# Nanobody replacements against an Actinomycetota SCP2 domain-containing protein

Target sequence: MSNPDSRTAVETALKHLLEQVPALKPLKLIAAAEVHGGRDTQLVRIEMPGPKVTKELAPDARVTLDIRRDVLNDLVDADIQSWVRAWNTGRFKATGVDQYLKLIGQVVGKTAERARQHQGAKYKH

Starting nanobody: QVQLVESGGGLVQAGGSLRLSCAASGFSVRNYLMAWYRQAPGKEREWVAAIAATSGRTKYADSVKGRFTISRDNAKNTVYLQMNSLKPEDTAVYYCYVLYNGEYWGQGTQVTVSA

Here is the predicted structure of the unmutated complex.
Amino acid sequence: MSNPDSRTAVETALKHLLEQVPALKPLKLIAAAEVHGGRDTQLVRIEMPGPKVTKELAPDARVTLDIRRDVLNDLVDADIQSWVRAWNTGRFKATGVDQYLKLIGQVVGKTAERARQHQGAKYKH
Amino acid sequence: QVQLVESGGGLVQAGGSLRLSCAASGFSVRNYLMAWYRQAPGKEREWVAAIAATSGRTKYADSVKGRFTISRDNAKNTVYLQMNSLKPEDTAVYYCYVLYNGEYWGQGTQVTVSA
């Protein structure tokens, strides 16, 4: 019955993602998350670097994330491939300033590709 | 092409009301973070009110809380700022803003509140 609130879930997911993608740690960005669960939507402001995560509408956001709470729960401790798959299959949406979205996508994509190549690399015989 | 066109500004006596409109084109207002800002002469532009991208929840600067209401009409693709109990301190150019695939601003509309 009890789940961590959406602010806490976003913070946990973001910190776990930043450990996997350290190149994003110095990114200067304000983002807004809208986390939908049942009849309710939780608003979360994300300030990077830090990160600082608070329960509030972020009118200064440059990126907006729209995600269902059940999807966020699936991703909270997920590896980078799971995040990329969720993005590619439309399980969540991100909009905003294209330059930020493109940069994040490039950094995350390179990280995921390196991880996939390590898992699939065969030792030369 | 993203466009925001504000209207409804004017001169009003203190205690009066105005409704500002922001007619949007090139995107649907229902899906994006939108806001009103204002700039008084010699001051920095300041945020006034915002409406969340999908939930429609709103937030206001402390200086206008209880007096101003942001709303949107999806059928008219328009965002409004209802301004009640106006004070001379509300005198400013008011700008509509959207976070779409970038940050977009309208040209502004002048609101002047006389004592």
């Amino acid at each position: 019955m009890s789940n961590p609130d959406s602010r806490t879930a976003v913070e946990t997911a973001l910190k776990h993602l930043l450990e996997q993608v350290p190149a994003l740690k110095p990114l200067k960005l304000i983002a807004a998350a809208e986390v939908h669960g049942g009849r309710d939507t939780q608003l979360v402001r994300i300030e990077m670097p830090g990160p600082k995560v608070t329960k509030e509408l972020a009118p200064d956001a440059r990126v907006t994330l729209d995600i269902r709470r059940d999807v966020l729960n699936d991703l909270v401790d997920a590896d980078i491939q799971s995040w990329v798959r969720a993005w590619n299959t439309g399980r969540f949406k991100a909009t905003g300033v294209d330059q930020y979205l493109k940069l994040i996508g490039q950094v995350v994509g390179k990280t995921a590709e390196r991880a996939r190549q390590h898992q699939g690399a065969k030792y030369k015989h | 092409q993203v466009q925001l066109v504000e209207s409804g500004g004017g001169l009003v006596q203190a205690g009066g009301s105005l409704r500002l409109s922001c007619a949007a084109s090139g995107f649907s207002v229902r899906n994006y973070l939108m806001a009103w800002y204002r700039q008084a002469p010699g001051k920095e532009r300041e945020w006034v009110a915002a409406i969340a991208a999908t939930s429609g929840r709103t937030k206001y600067a402390d200086s206008v809380k209880g007096r101003f209401t942001i709303s949107r009409d999806n059928a008219k693709n328009t965002v409004y700022l209802q301004m009640n109990s106006l004070k001379p301190e509300d005198t400013a150019v008011y700008y509509c803003y959207v976070l779409y695939n970038g940050e977009y601003w309208g040209q502004g509309t002048q609101v002047t509140v006389s004592a």

The site on this SCP2 domain-containing protein spanned several strands and loops. The binder's CDR2 lay against target Glu34, Thr41, Leu43, Glu56 and Leu57, while binder Leu33, Trp47 and Ala50 gathered around target Pro59. CDR3 met target Arg62 and the backbone of Gly96 and Asp98. Numbering runs sequentially along each chain, without an antibody scheme.

Every structure and outcome here came from prediction, and none was measured. Each trial was compared with the baseline, the best design up to that point.

## Trial 1: L99F and N101L

With L99F and N101L, predicted affinity fell far below the baseline. Binder Leu99 had packed against target Arg62 and Gly96, and Asn101 had made a backbone-to-backbone hydrogen bond with target Asp98. The variant could not be placed reliably, leaving the responsibility of each replacement unclear.

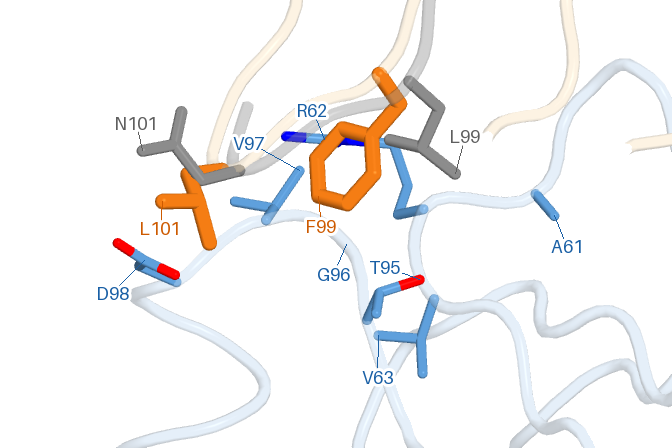
L99F and N101L overlaid on the earlier pose near target Arg62, Gly96 and Asp98, with old side chains gray, new ones orange and target residues blue. Here and below, any dashes link polar atoms that lie close in one sampled model; the text follows the consensus of the predictions, so the two can differ.

## Trial 2: T54I and R57K

When T54I and R57K were present, the modelled hold loosened. Binder Thr54 had hydrogen-bonded to target Glu34 through backbone and side chain, whereas Ile54 only packed against target His36. Lys57 kept the arginine's contacts with target Thr41 and Leu43 and added a salt bridge to Asp40. Losing the bonds to Glu34 was a plausible cost, though it was not tested alone.

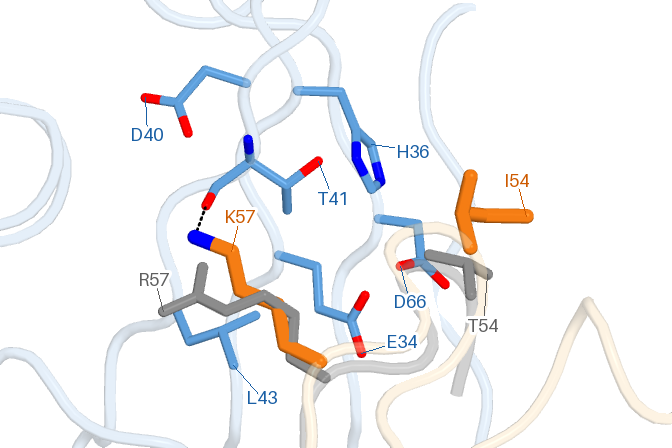
T54I and R57K beside target Glu34, His36, Asp40 and Thr41.

## Trial 3: T54R

The T54R variant's predicted grip was tighter than before. Binder Arg54 gave up the threonine's side-chain hydrogen bond to target Glu34, but kept the backbone bond and packed against His36. Binder Arg57 also gained a salt bridge to target Asp40. A long, positive side chain probably suited this acidic patch. T54R entered the baseline.

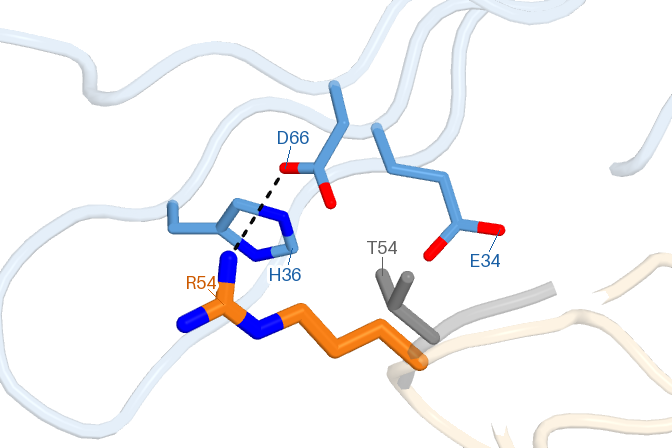
T54R beside target Glu34, His36 and Asp66.

## Trial 4: Y32T and K59V

Per the model, binding after Y32T and K59V moved sharply downward. Binder Tyr32 had only grazed target Thr95, but Lys59 had formed a salt bridge with target Glu56, hydrogen-bonded to the Leu57 backbone and packed against Leu57 and Pro59. No dependable pose emerged. Valine lacks lysine's charge and reach, making it the likelier cause.

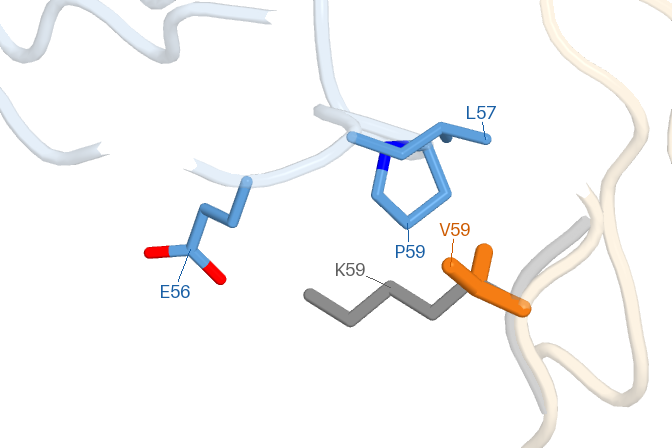
K59V overlaid on the earlier pose near target Glu56, Leu57 and Pro59.

## Trial 5: A52I and Y100N

The binder with A52I and Y100N was predicted to underperform the baseline badly. Binder Ala52 had fitted against target Leu43 and Leu57, and Tyr100 had paired its backbone with target Gly96. The variant's placement was uncertain. Isoleucine may have crowded the leucines, though a cost from Asn100 could not be excluded.

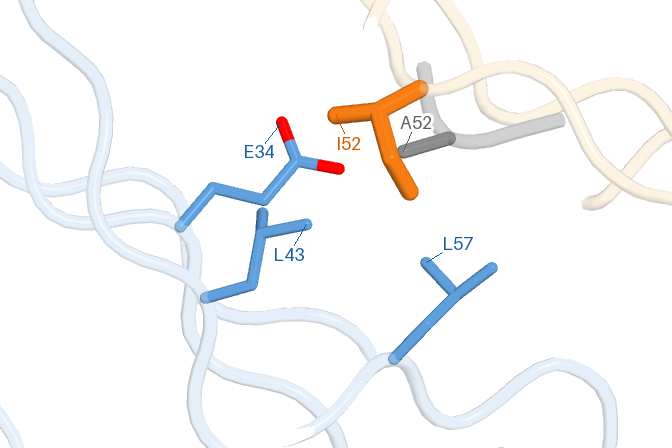
A52I beside target Glu34, Leu43 and Leu57.

## Trial 6: S55T and K59W

For S55T with K59W, computed affinity was greatly lowered, and no trustworthy pose remained. Binder Ser55 had made a backbone hydrogen bond to target Glu34 and packed against Thr41. Threonine added branching there, while tryptophan removed the charge that had paired binder Lys59 with target Glu56. Either could have mattered.

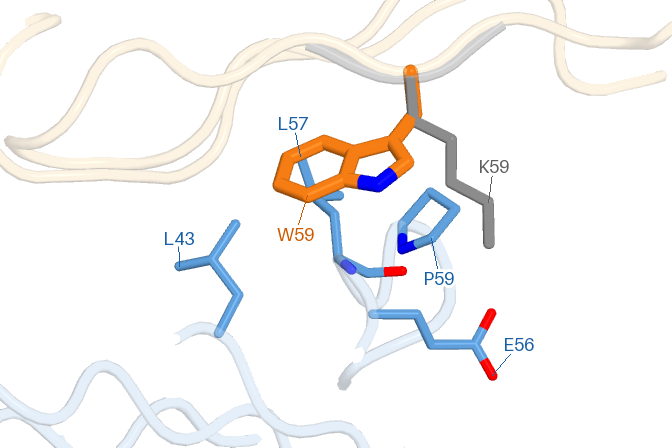
K59W overlaid on the earlier pose near target Glu56, Leu57 and Pro59.

## Trial 7: G102F and E103R

Once G102F and E103R were introduced, the predicted hold loosened drastically. Binder Gly102 had brushed target Gly96 and Val97, and Glu103 had formed a salt bridge with target Arg62. The model found no convincing arrangement. Charge repulsion from Arg62 was one possible reason, and the loss of a flexible glycine another.

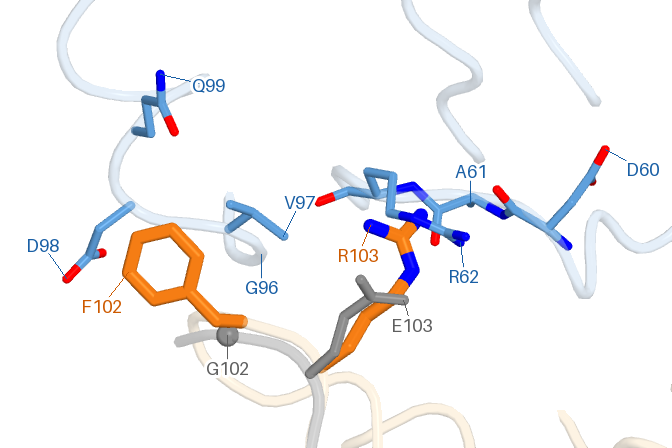
G102F and E103R overlaid on the earlier pose near target Arg62, Gly96 and Val97.

## Trial 8: A53G and S55K

The A53G and S55K variant's modelled grip was much looser. Binder positions 53, 54 and 55 all lost their backbone hydrogen bonds to target Glu34, and Lys55 bonded to the target Arg39 backbone instead. Binder Ala52 left target Leu43, and Asn101 lost its bond to target Asp98. Together, the replacements appeared to unseat CDR2.

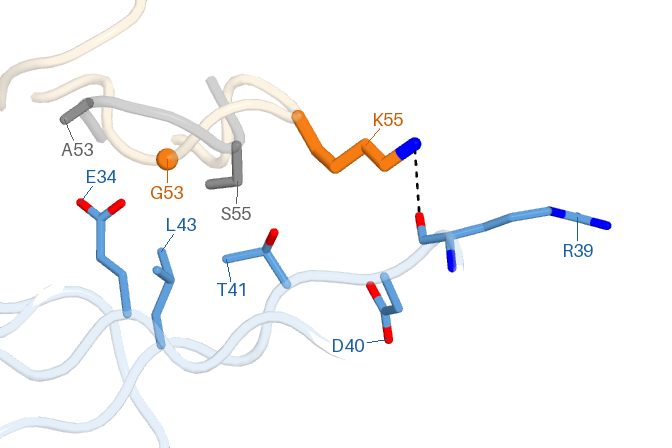
A53G and S55K beside target Glu34, Arg39 and Thr41.

## Trial 9: N101S and E103A

After N101S and E103A, predicted binding moved steeply downward. Binder Ser101 preserved the backbone bond to target Asp98, but Ala103 lost the salt bridge to target Arg62 and scarcely reached it. Binder Leu99 picked up target Ala61, while Ala50 lost target Pro59. The missing charge pair seemed the likelier explanation.

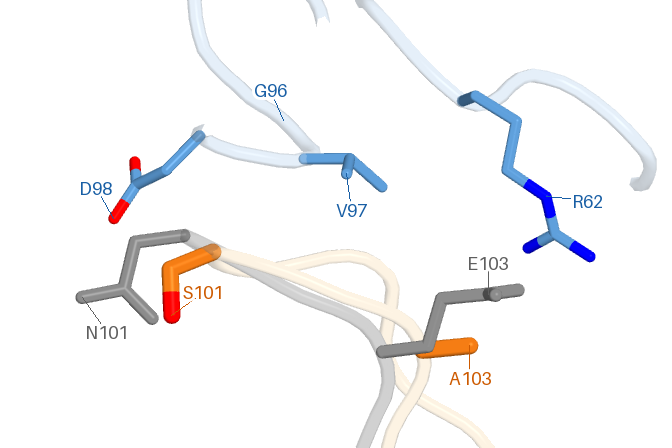
N101S and E103A beside target Arg62 and Asp98.

## Trial 10: Y32L and Y97W

The binder with Y32L and Y97W was expected to outbind the baseline. Binder Leu32 made no consistent contact where tyrosine had grazed target Thr95. Trp97, like the tyrosine before it, skimmed target Ala61 and Arg62, and now also Pro59. Binder Leu33 shifted from target Pro59 to Thr64, Leu99 gained target Val63, and Arg57 lost its bridge to target Asp40. The benefit may have come indirectly, through repacking. Both replacements were kept.

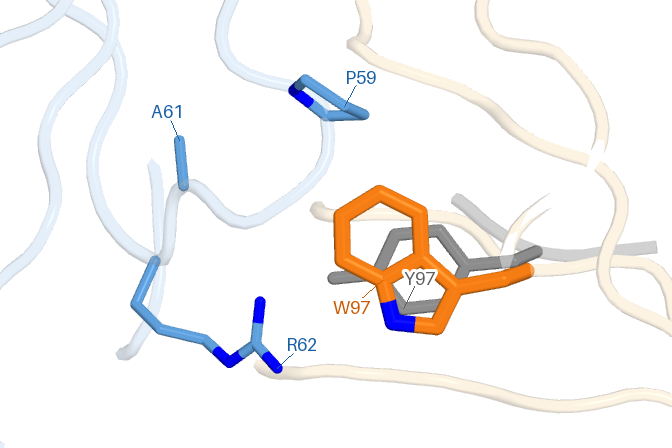
Y97W beside target Pro59, Ala61 and Arg62.

## Trial 11: T58I and G102W

With T58I and G102W, modelled affinity dropped a long way. Binder Ile58 lost the threonine's faint contact with target Leu57, while Trp102 packed against target Val97, which glycine had only brushed. New contacts appeared elsewhere, but binder Ala50 lost target Pro59 and Ala52 lost target Leu43 and Leu57. The additions apparently could not offset this lost hydrophobic packing.

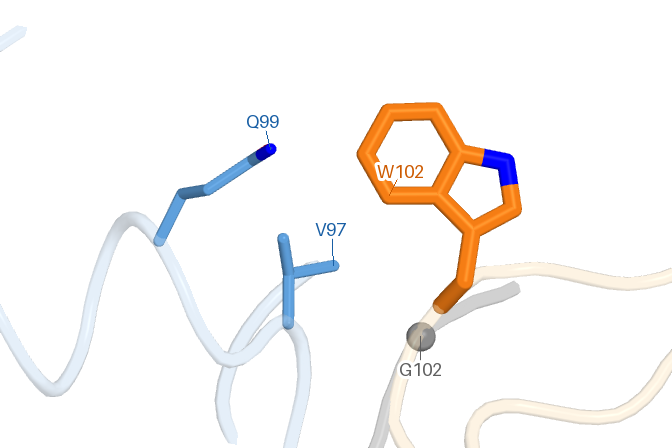
G102W beside target Val97 and Gln99.

## Trial 12: A50M

When A50M was present, the computed hold loosened greatly. Binder Met50 kept the alanine's contact with target Pro59 and reached Leu57. However, binder Ala52 lost target Leu43 and Leu57, and Lys59 lost its salt bridge to target Glu56. The longer side chain probably wedged its neighbours away from the target.

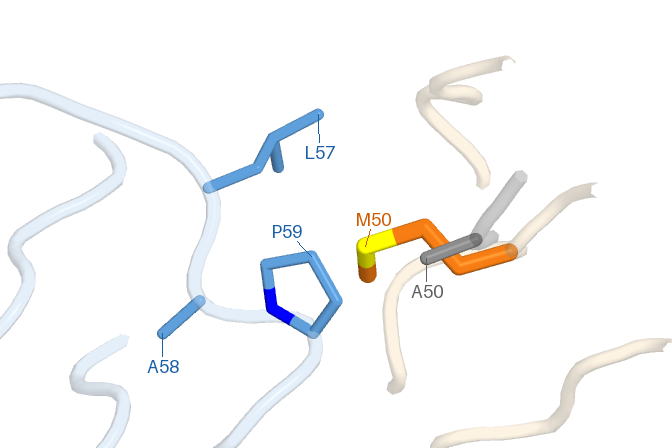
A50M beside target Leu57, Ala58 and Pro59.

## Trial 13: R54H

The R54H variant's predicted grip was looser than before. In this baseline, binder Arg54 packed against target His36 and formed a salt bridge with Asp66. His54 kept the backbone bond to target Glu34 and packed against Glu34 and Asp66, but lost the bridge and the His36 contact. Binder Ala52 also left target Leu43. Shorter and mostly neutral, histidine seemed a poorer match for the acidic patch.

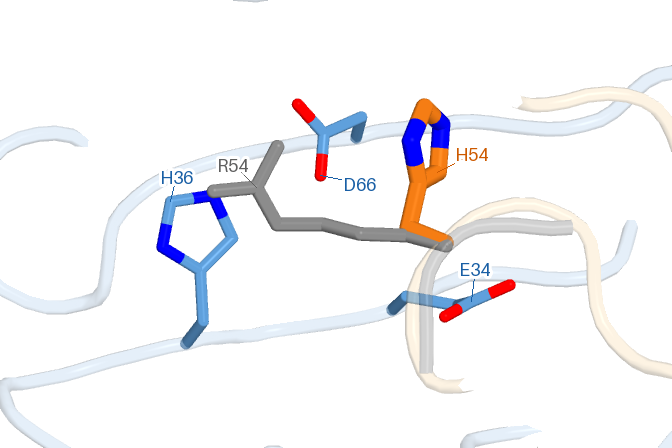
R54H beside target Glu34, His36 and Asp66.

## Trial 14: A53P and R57K

Per the model, binding after A53P and R57K moved upward. Binder Pro53, lacking an amide hydrogen, gave up the alanine's backbone bond to target Glu34 and packed against Thr64. Lys57 retained the arginine's bond to the target Thr41 backbone and its packing on Leu43, while binder Arg54 gained packing against target Glu34. Proline may have steadied the loop, though its effect was not isolated. Both replacements joined the baseline.

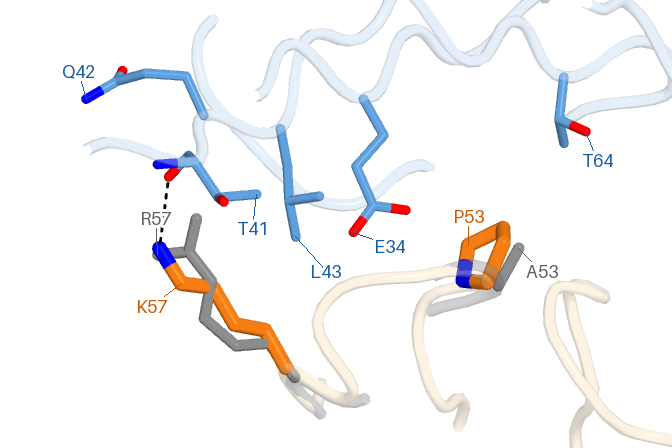
A53P and R57K beside target Glu34, Thr41, Leu43 and Thr64.

## Trial 15: L33Y and N101L

The binder with L33Y and N101L fell far short of the baseline in prediction and had no reliable pose. Binder Leu33 had packed against target Thr64, where tyrosine may have been too bulky. Leucine at 101, the position bonded to target Asp98, had also featured in trial 1, but was never tested alone.

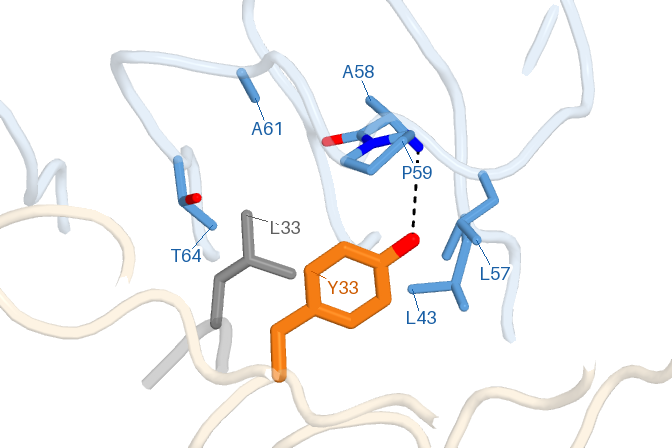
L33Y beside target Leu57, Pro59 and Thr64.

## Trial 16: L33K and T58R

For L33K with T58R, predicted affinity was sharply lowered, and the complex could not be modelled with confidence. Binder Thr58 had only skimmed target Leu57, whereas Leu33 had packed against target Thr64. Burying a charge in place of that leucine could have been costly, although Arg58 may have contributed.

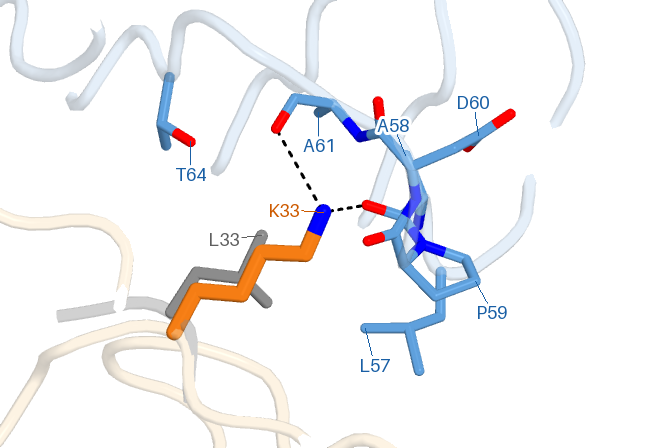
L33K beside target Pro59, Ala61 and Thr64.

## Trial 17: Y100R and G102P

With Y100R and G102P in place, the modelled hold loosened severely. Binder Arg100 lost the tyrosine's backbone bond to target Gly96, and Pro102 lost the glycine's light contacts. Binder Asn101 exchanged its backbone pairing with target Asp98 for a side-chain bond, and Glu103 stopped packing against target Arg62. The pair probably distorted the CDR3 backbone.

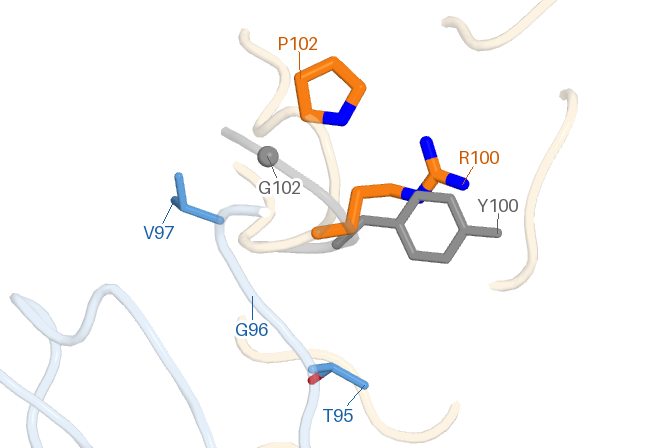
Y100R and G102P beside target Thr95, Gly96 and Val97.

## What the target wants from a binder

The best design came from trial 14 and carried Y32L, A53P, T54R, R57K and Y97W. Its interface was confidently modelled, and its predicted binding was far stronger than that of the starting nanobody.

Final sequence: QVQLVESGGGLVQAGGSLRLSCAASGFSVRNLLMAWYRQAPGKEREWVAAIAPRSGKTKYADSVKGRFTISRDNAKNTVYLQMNSLKPEDTAVYYCWVLYNGEYWGQGTQVTVSA

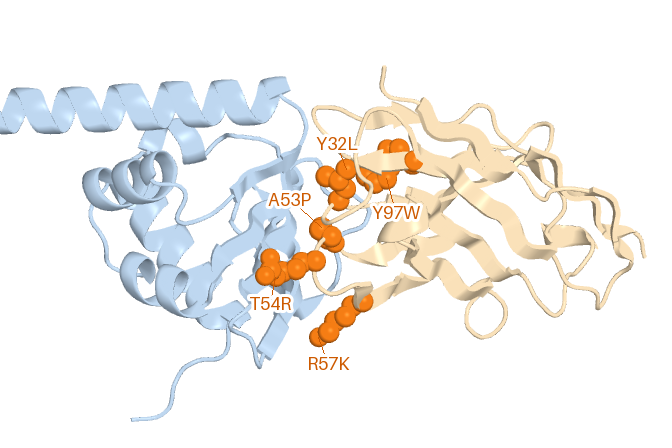
The whole final complex, with the target pale blue, the binder pale orange and side chains that differ from the start as orange spheres.

The predictions favored three charge pairs: binder Arg54 with target Asp66, binder Lys59 with target Glu56, and binder Glu103 with target Arg62. Between them, they favored small alanines at binder positions 50 and 52 against target Pro59, Leu43 and Leu57. Binder Trp47 also covered target Pro59, binder Leu33 and Pro53 met target Thr64, and binder Leu99 rested on target Arg62, Val63 and Gly96.

Backbone hydrogen bonds completed the favored interface, linking binder Arg54 and Ser55 to target Glu34, and binder Tyr100 and Asn101 to target Gly96 and Asp98. The side chain of binder Lys57 bonded to the target Thr41 backbone.

The predictions argued against extra bulk at binder position 50 and against trading Arg54 for histidine. Less certainly, because the replacements came in pairs, they disfavored enlarging Ala52, replacing Leu33 or Gly102, and removing the charges at 59 and 103. New contacts tended not to help when they displaced the close packing of CDR2.